# Side-chain preferences of an antibody Fv against a Crinkler effector domain

The surface covered by this antibody Fv is a patch of helices and loops where nonpolar side chains lie among acidic and basic ones. It belongs to a Crinkler effector protein N-terminal domain-containing protein from Glomeromycetes. Every structure and binding outcome here comes from computation rather than experiment.

Target sequence: MLGCIILGEENAFPVDFDTNKTIGHLKGAIKEQAGLVEPAHKLILWRVNIPENEKYEIHEGINIKEMFRGEKLVSDLKTIGQVFKIPPPSEHIHIIVELPATTVLMNRNINILSTI

Starting Fv: VH: QVQLVQSGAEVKKPGSSVKVSCKASGGIDDNDRISWVRQAPGQGLEWMGWINITNGTKNYAQKFQGRVIITADESSNTAYMELNSLKSEDTAVYYCAKFPDDDDDDDDDDDDDYTDIWGQGTMVTVSS VL: DIVLTQTPLSLPVSLGDQASISCRSSQSVEYYFGDEYFHWYLQKPGQSPKLLIYKVSNRASGVPDRFSGSGSGTDFTLKISRVEAEDLGVYFCSQESLLPRYTFGAGTKLELK

Backbone model:
């Protein structure tokens, strides 16, 4: 299992995985498990290795690359086994999920319509 | 080539504060962090914290939390370390340093080697 | 906080000797995939410290091949195959932990007998 946390939320959740499936499939599993409304392929995943007892360090606005040496997963076609150490370390956060800026774009579009 | 040039030596009384500057010349990347490390006479190295000059992201060593303030001025490429409530035990040479990061070792075709850069050090003496 | 314990604290040598310095971490330094962020620095008299070995075993630019680093987990070693006069000084081990936070060992003074 991979430990996941959505950026800005307090609680981590486990996601089951098959090492032969892709990062794209993993995004689908994350969406389903967390009940997200955002399209799976638009989820931004960061590979990290954070002990669960340090999860309070993960908050909105943190620089994931600098503070956790996080790696943004840019290829949805790589397999989970190519990206993650197997077995992944127990009692760790392996993925930080960053939601897309859809709400910001919607608010921007609403503002444009209001000023016309 | 980056150089780190620090402000001059200071003599301080107990209970006062000191602010040491560290100017990066020769350019600094968006991801570069400037660390502060001190060394008491005849003693080892103590890391105090770092700052990214470009975006202001910072972190402090637990020992110095509440006493140290690390800041930066991006327009002058200068980092600052302010240490408050000085004691005689704070007498040390204070270094700024750029430690290498992972981006430095990904590009071995360029002159971006995995190297450190240290300032010349600033002696701070705390005495009554 | 991670504590790095260096042994010995003083290492008297003759030129041409083999030298070995140990550093033990209070906990594992494996925070990131593929890499252990454990390093060695040399501080010569009157100078700033300089990176010698990075990520356990990689020599920094300009470091002679008589220097080698090894280890994993909590136990790390720096070796000098044949000590030269320019190698004298204080050696520090160092690590990068989460966020990242840095710690240093107390140092090992390599000096002439």
């Amino acid at each position: 299992m991979l430990g996941c946390i959505i950026l800005g939320e307090e609680n981590a959740f486990p996601v089951d995985f098959d090492t032969n499936k892709t990062i794209g499939h993993l995004k689908g599993a994350i969406k389903e498990q967390a009940g997200l409304v955002e399209p799976a392929h638009k989820l931004i995943l960061w590979r990290v290795n954070i002990p669960e007892n340090e999860k309070y360090e993960i908050h909105e606005g943190i620089n994931i690359k600098e503070m956790f040496r996080g790696e943004k997963l840019v290829s949805d076609l790589k397999t989970i086994g190519q990206v993650f150490k197997i077995p992944p370390p127990s009692e760790h956060i392996h993925i930080i999920v960053e939601l897309p800026a859809t709400t910001v774009l919607m608010n921007r579009n609403i503002n444009i319509l209001s000023t016309i | 080539q980056v150089q780190l040039v620090q402000s001059g030596a200071e003599v301080k009384k107990p209970g006062s504060s000191v602010k040491v500057s560290c100017k990066a010349s020769g350019g600094i990347d968006d991801n570069d962090r400037i660390s502060w490390v001190r060394q008491a006479p005849g003693q080892g190295l103590e890391w105090m914290g770092w700052i990214n000059i470009t975006n202001g992201t910072k972190n402090y060593a637990q020992k110095f939390q509440g006493r140290v303030i690390i800041t930066a001025d991006e327009s002058s490429n200068t980092a600052y370390m302010e240490l408050n409530s000085l004691k005689s035990e704070d007498t040390a040479v204070y270094y700024c340093a750029k430690f290498p990061d992972d981006d430095d070792d990904d590009d071995d075709d360029d002159d971006d080697d995995y190297t450190d850069i240290w300032g010349q050090g600033t002696m701070v003496t705390v005495s009554s | 906080d991670i504590v790095l314990t260096q042994t010995p604290l003083s290492l008297p040598v003759s030129l041409g000797d083999q030298a070995s310095i140990s550093c033990r971490s209070s906990q594992s330094v494996e925070y990131y995939f593929g890499d252990e962020y454990f390093h060695w620095y040399l501080q010569k008299p009157g100078q700033s410290p300089k990176l010698l070995i990075y990520k356990v075993s990689n020599r920094a630019s300009g470091v002679p091949d008589r220097f080698s680093g090894s280890g994993s987990g909590t136990d790390f070693t720096l070796k000098i195959s044949r000590v030269e006069a320019e190698d004298l000084g204080v050696y520090f081990c160092s690590q990068e932990s989460l966020l990242p936070r840095y710690t240093f060992g107390a140092g090992t003074k390599l000096e002439l007998k």

Residues are numbered sequentially along each chain, without an antibody numbering scheme. Each variant is made from, and compared with, the parent sequence, meaning the best design so far. Substitutions carry forward only when a variant becomes the parent.

## 1. Heavy-chain K58→R with light-chain Y37→F/L99→N

Heavy-chain K58 has no stable target contact, and light-chain Y37 rests against target R69. Light-chain L99, in CDR-L3, lies against target E57, M67 and F68 and shares a backbone hydrogen bond with M67.

The variant ranks much lower and cannot be placed reliably on the target. A polar amide may suit the nonpolar M67 and F68 poorly, but the three effects cannot be separated.

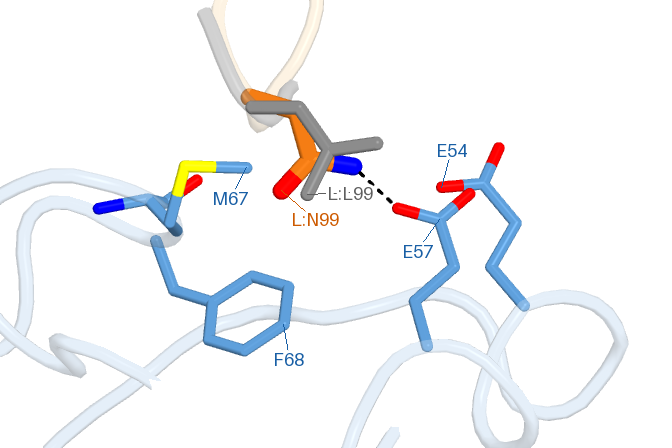
Light-chain L99→N (old side chain gray, new orange) beside target E54, E57, M67 and F68 (blue). In every panel, a dashed line is a polar contact in that particular model; a bond that most other predictions lack is treated as absent in the text.

## 2. Light-chain L99→G

Glycine removes the side chain that covers target E57, M67 and F68. Predicted affinity is lower, and no dependable binding geometry emerges. Glycine can still form backbone hydrogen bonds, so lost packing or added loop flexibility is the likelier cause.

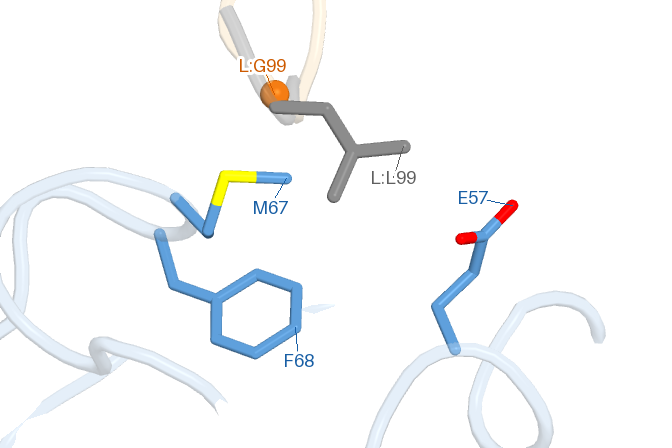
Light-chain L99→G with target E57, M67 and F68.

## 3. Light-chain L98→E

The neighboring CDR-L3 leucine contacts target I50, E54 and F68. With glutamate here, the Fv is a much poorer predicted binder and has no well-defined placement. A carboxylate probably suffers both from burial against nonpolar groups and from repulsion by target E54.

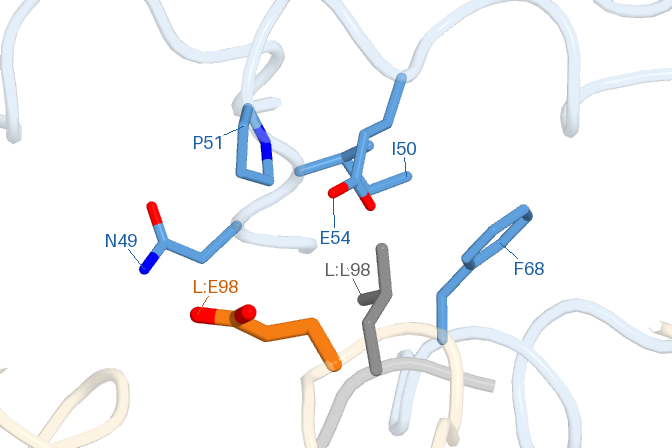
Light-chain L98→E among target N49, I50, P51, E54 and F68.

## 4. Heavy-chain R33→K with light-chain Y31→N/L98→F

Heavy-chain R33, in CDR-H1, sits near the like-charged target R69. Light-chain Y31, in CDR-L1, grazes target N49, while L98 meets target I50, E54 and F68.

By the model, this variant is far less likely to bind. Its orientation is uncertain, so contacts offer no explanation. A rigid ring may fit badly in the leucine's place, though the other substitutions could equally be responsible.

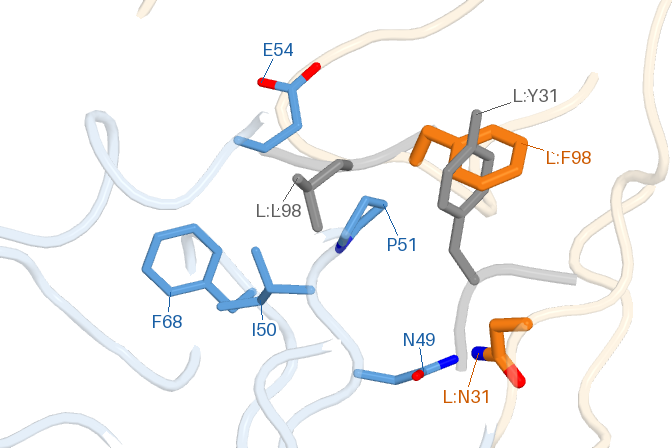
Light-chain L98→F and Y31→N, superposed on the parent's pose, with target N49, I50, P51, E54 and F68.

## 5. Light-chain L98→G/L99→V/R101→K

The two leucines share target F68 and between them reach I50, E54, E57 and M67. Light-chain R101 forms a salt bridge with target E57.

Predicted affinity is much lower, and the modelled complex is unreliable. Lysine keeps the charge but has less reach, and both leucine positions lose bulk, so CDR-L3 may no longer fill its site.

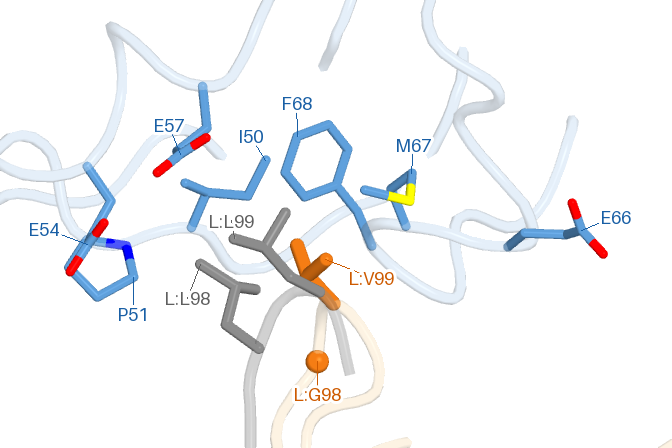
Light-chain L98→G and L99→V, superposed on the parent's pose, near target I50, E54, E57, M67 and F68.

## 6. Light-chain E30→L

This CDR-L1 glutamate only brushes target N49. The variant ranks higher and becomes the parent sequence.

The leucine itself makes just a glancing contact with target R69. Nearby, light-chain Y32 gives up its packing against target F68, settles against N49 and hydrogen-bonds to the backbone of both. Heavy-chain R33 also no longer lies close to target R69. The benefit therefore appears indirect, perhaps through better seating of CDR-L1.

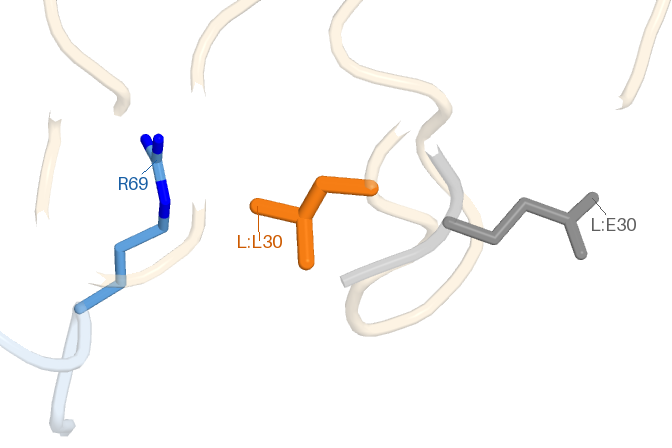
Light-chain E30→L and target R69, with the earlier binder superposed on the variant's pose.

## 7. Light-chain Y32→N/L98→Y/L99→T

Light-chain Y32 hydrogen-bonds to the target backbone at N49 and F68 and leans on N49 and R69. Light-chain L98 contacts target I50 and F68, and L99 covers target E57, M67 and F68.

The result is a much poorer predicted binder. Y98 adds contact with target P51 and a hydrogen bond to E54, but N32 scarcely reaches the target, and T99 loses target E57 and the backbone bond to M67. These losses plausibly outweigh the gains.

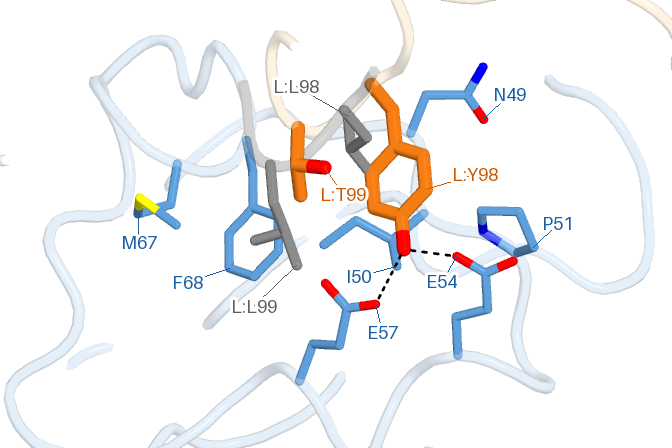
Light-chain L98→Y and L99→T facing target I50, P51, E54, E57, M67 and F68.

## 8. Heavy-chain N52→R/N59→L with light-chain Y37→L

In heavy-chain CDR-H2, N52 hydrogen-bonds to target E66 and N59 skims target M67. Light-chain Y37 lies against target R69.

This combination ranks far lower and yields no trustworthy geometry. Although arginine complements the charge of target E66, it may be too long for the asparagine's site. Losing the tyrosine ring could also contribute.

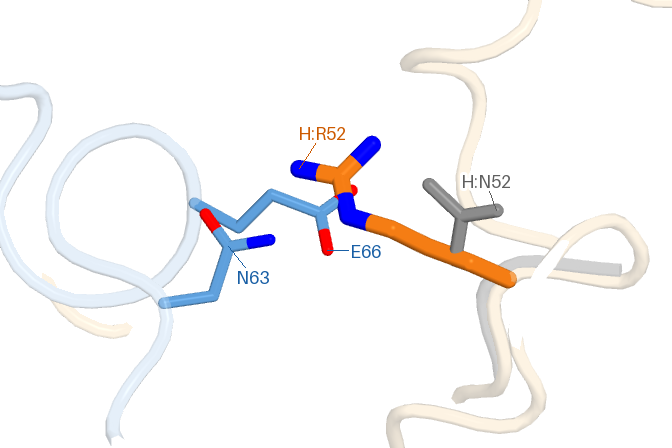
Heavy-chain N52→R, superposed on the parent's pose, beside target N63 and E66.

## 9. Heavy-chain N52→Y/D102→S with light-chain L98→F

Heavy-chain N52 bonds to target E66, and D102, in CDR-H3, lightly touches target R69. Light-chain L98 sits on target I50 and F68.

The model makes binding much less likely and finds no settled orientation. Two larger aromatic side chains may crowd the interface, but neither is tested alone.

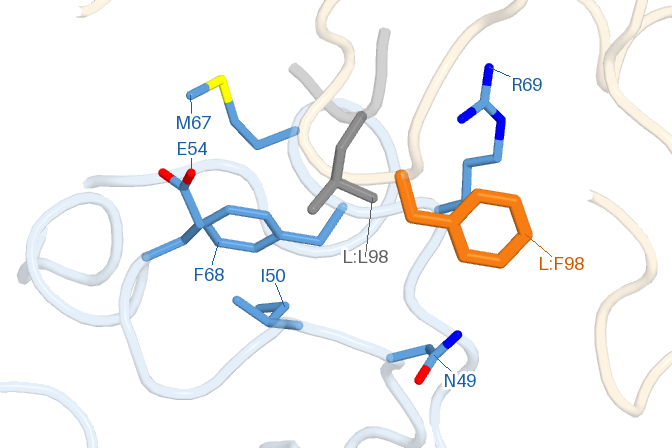
Light-chain L98→F with target N49, I50, E54, M67, F68 and R69.

## 10. Heavy-chain N55→R with light-chain F33→H/P100→R

Heavy-chain N55 grazes target N63 and E66. Light-chain F33 lies against target R47, V48 and N49, while P100 has only marginal contact with target E66, M67 and R69.

Predicted affinity is much higher, and all three substitutions enter the parent sequence. Light-chain R100 hydrogen-bonds to the backbone of target E66 and lies along M67, F68 and R69, despite sharing the charge of R69. Heavy-chain R55 and light-chain H33 hardly touch the target.

The Fv also shifts. Heavy-chain W50 and T57 engage target E66, and heavy-chain D101 gains a salt bridge to target R69. Heavy-chain D103 loses its salt bridge to target K65, and light-chain Y32 loses its bonds to target N49 and F68. The contacts suggest R100 as the main contributor, although this variant does not isolate it.

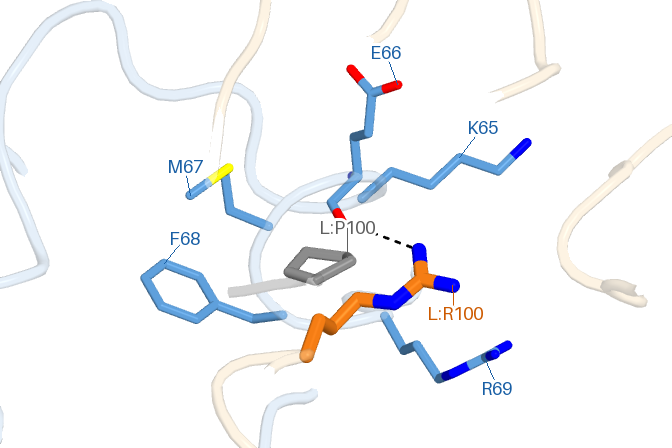
Light-chain P100→R alongside target K65, E66, M67, F68 and R69.

## 11. Heavy-chain N59→D/D101→E/D102→E

Heavy-chain N59 now rests on target M67, and both aspartates form salt bridges with target R69. The variant ranks lower.

E102 keeps its salt bridge, but D59 and E101 have no persistent target contact, and light-chain Y32 rearranges. A charge may be unwelcome beside the methionine, or the extra methylene at position 101 may misplace the carboxylate.

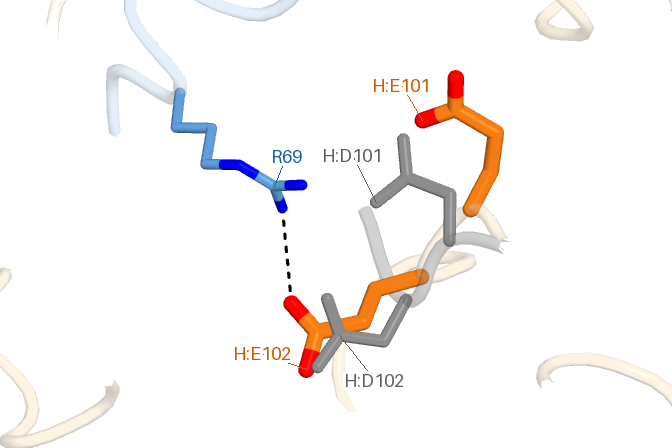
Heavy-chain D101→E and D102→E with target R69.

## 12. Heavy-chain D103→Q with light-chain E96→Q/L99→K

The backbone of heavy-chain D103 hydrogen-bonds to target K65. Light-chain E96 pairs with target R69, and L99 now contacts target E54, E57 and F68.

This Fv is a far poorer predicted binder, even though K99 forms salt bridges with target E54 and E57. Q103 disengages, and Q96 offers target R69 a backbone hydrogen bond in place of a salt bridge. The new ion pairs apparently fail to repay these losses and the cost of desolvating lysine.

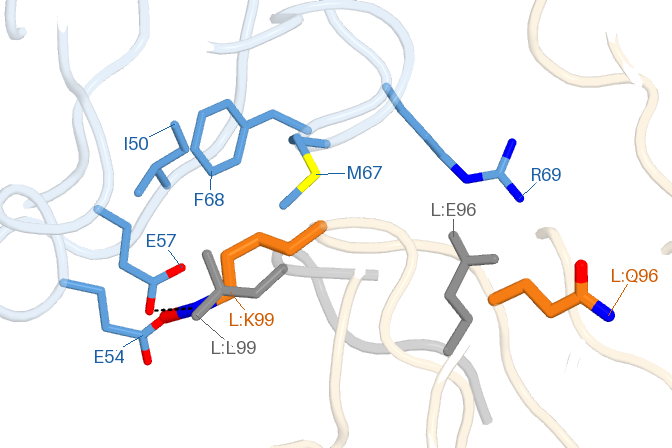
Light-chain E96→Q and L99→K near target E54, E57, M67, F68 and R69.

## 13. Light-chain Y32→N/L99→R/R100→Y

Light-chain Y32 lies against target R47, N49 and F84 and bonds to the V48 backbone. Light-chain L99 covers target E54, E57 and F68, and R100 spans target E66 to R69.

Predicted affinity falls sharply. R99 pairs with target E54 and E57, and N32 retains the bond to target V48. Y100, however, lacks the bond to the target E66 backbone and the contacts with M67 and F68, which may explain part of the decline.

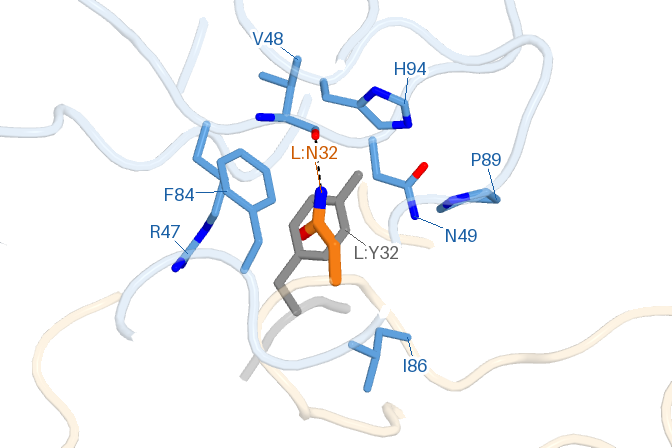
Light-chain Y32→N among target R47, V48, N49, F84 and I86.

## 14. Light-chain R100→P

Restoring proline removes the arginine that bonds to the backbone of target E66 and runs along M67, F68 and R69.

The variant ranks much lower, with no reliable placement. This single substitution shows that the parent's predicted binding depends on R100, probably because proline has neither its reach nor a hydrogen-bond donor.

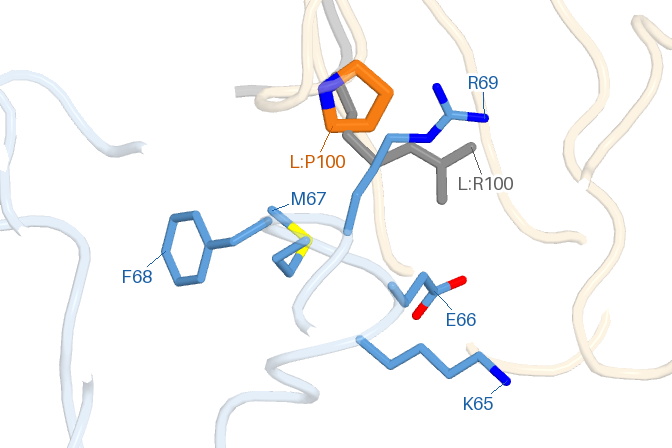
Light-chain R100→P beside target K65, E66, M67, F68 and R69.

## 15. Heavy-chain D102→E

This substitution lengthens an aspartate that forms a salt bridge with target R69. Predicted affinity is essentially unchanged, and the parent sequence is retained.

E102 makes no lasting contact here, so this salt bridge seems dispensable, perhaps because other acids also serve R69. The decline in variant 11 therefore more likely involves heavy-chain N59→D or D101→E.

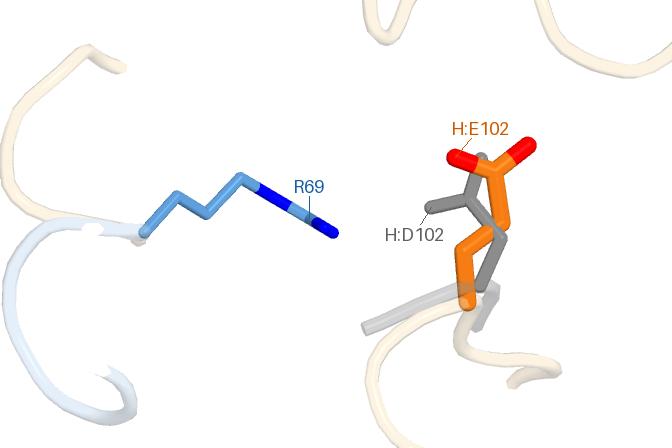
Heavy-chain D102→E with target R69.

## 16. Light-chain Y31→N/G34→R/L99→Y

Light-chain Y31 leans on target R69, G34 just reaches target I86, and L99 contacts target E54, E57 and F68. By the model, the variant is much less likely to bind.

R34 lies against target I86, and Y99 adds contact with target I50 and a hydrogen bond to E54. However, N31 leaves target R69, light-chain L30 leaves target I86, and light-chain Y32 loses its bond to target V48. Disturbed seating of CDR-L1 is one possible cause.

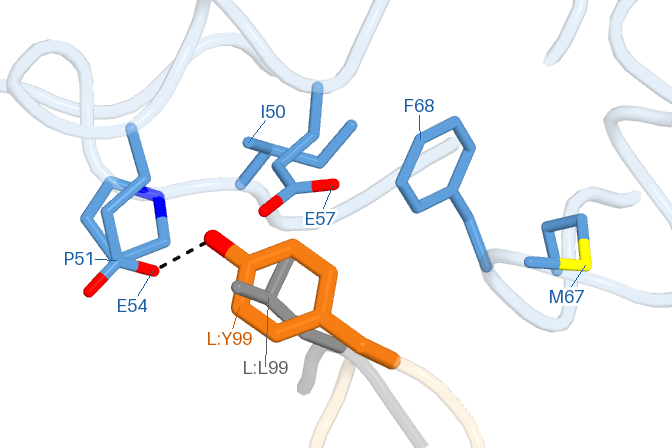
Light-chain L99→Y facing target I50, P51, E54, E57, M67 and F68.

## 17. Light-chain Y37→R/L99→H/R100→W

Light-chain Y37 both rests on and hydrogen-bonds to target R69. Light-chain L99 meets target E54, E57 and F68, while R100 follows target E66 to R69.

The variant ranks far lower. H99 hydrogen-bonds to target E54, but R37 brings another positive charge close to target R69, and W100 makes no bond to the target E66 backbone. Heavy-chain D101 also loses its salt bridge. Repulsion and the loss of R100 probably both contribute.

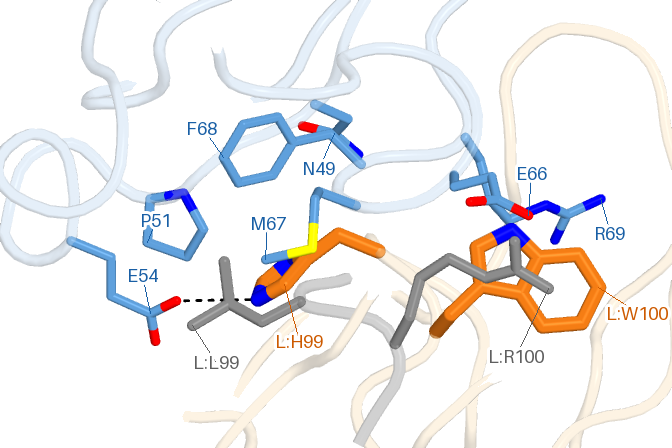
Light-chain L99→H and R100→W with target E54, E66, M67, F68 and R69.

## Final design and interface preferences

Variant 10 is the best design overall, carrying heavy-chain N55→R and light-chain E30→L/F33→H/P100→R. It ranks far higher than the starting Fv, and its interface is predicted with confidence.

Final Fv: VH: QVQLVQSGAEVKKPGSSVKVSCKASGGIDDNDRISWVRQAPGQGLEWMGWINITRGTKNYAQKFQGRVIITADESSNTAYMELNSLKSEDTAVYYCAKFPDDDDDDDDDDDDDYTDIWGQGTMVTVSS VL: DIVLTQTPLSLPVSLGDQASISCRSSQSVLYYHGDEYFHWYLQKPGQSPKLLIYKVSNRASGVPDRFSGSGSGTDFTLKISRVEAEDLGVYFCSQESLLRRYTFGAGTKLELK

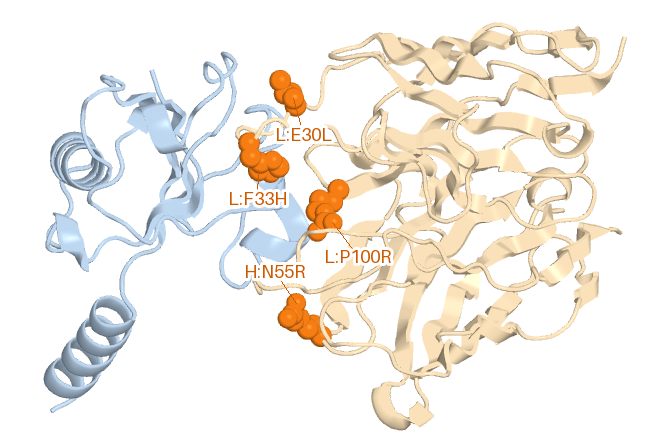
The whole final complex, with the target pale blue, the binder pale orange and side chains that differ from the start as orange spheres.

The predictions favor a binder built around target E66 to R69. Arginine at light-chain 100 has direct support, combining a bond to the target backbone with extended packing; variants replacing it with proline, tyrosine or tryptophan all rank much lower. Leucine is favored at light-chain 98 and 99, which in the final complex cover target N49 and P51, and target E54, E57 and F68, respectively. Every variant altering either ranks lower, although only L98→E and L99→G are tested alone. At light-chain 30, leucine is preferred to glutamate.

The other preferences rest on modelled contacts and combined substitutions. Target R69 is surrounded by acids (heavy-chain D101 and D102, light-chain E96) and tyrosines (light-chain Y31 and Y37), with glutamate tolerated at heavy-chain 102. Target E66 takes hydrogen bonds from the small polar heavy-chain N52 and T57. Light-chain Y32 covers target R47, N49 and F84, while light-chain R101 and heavy-chain D105 pair with target E57 and K65, respectively.

The predictions argue against shrinking or charging the CDR-L3 leucines and, less directly, against replacing the CDR-L1 tyrosines or giving up established packing for an extra salt bridge or hydrogen bond to target E54 or E57.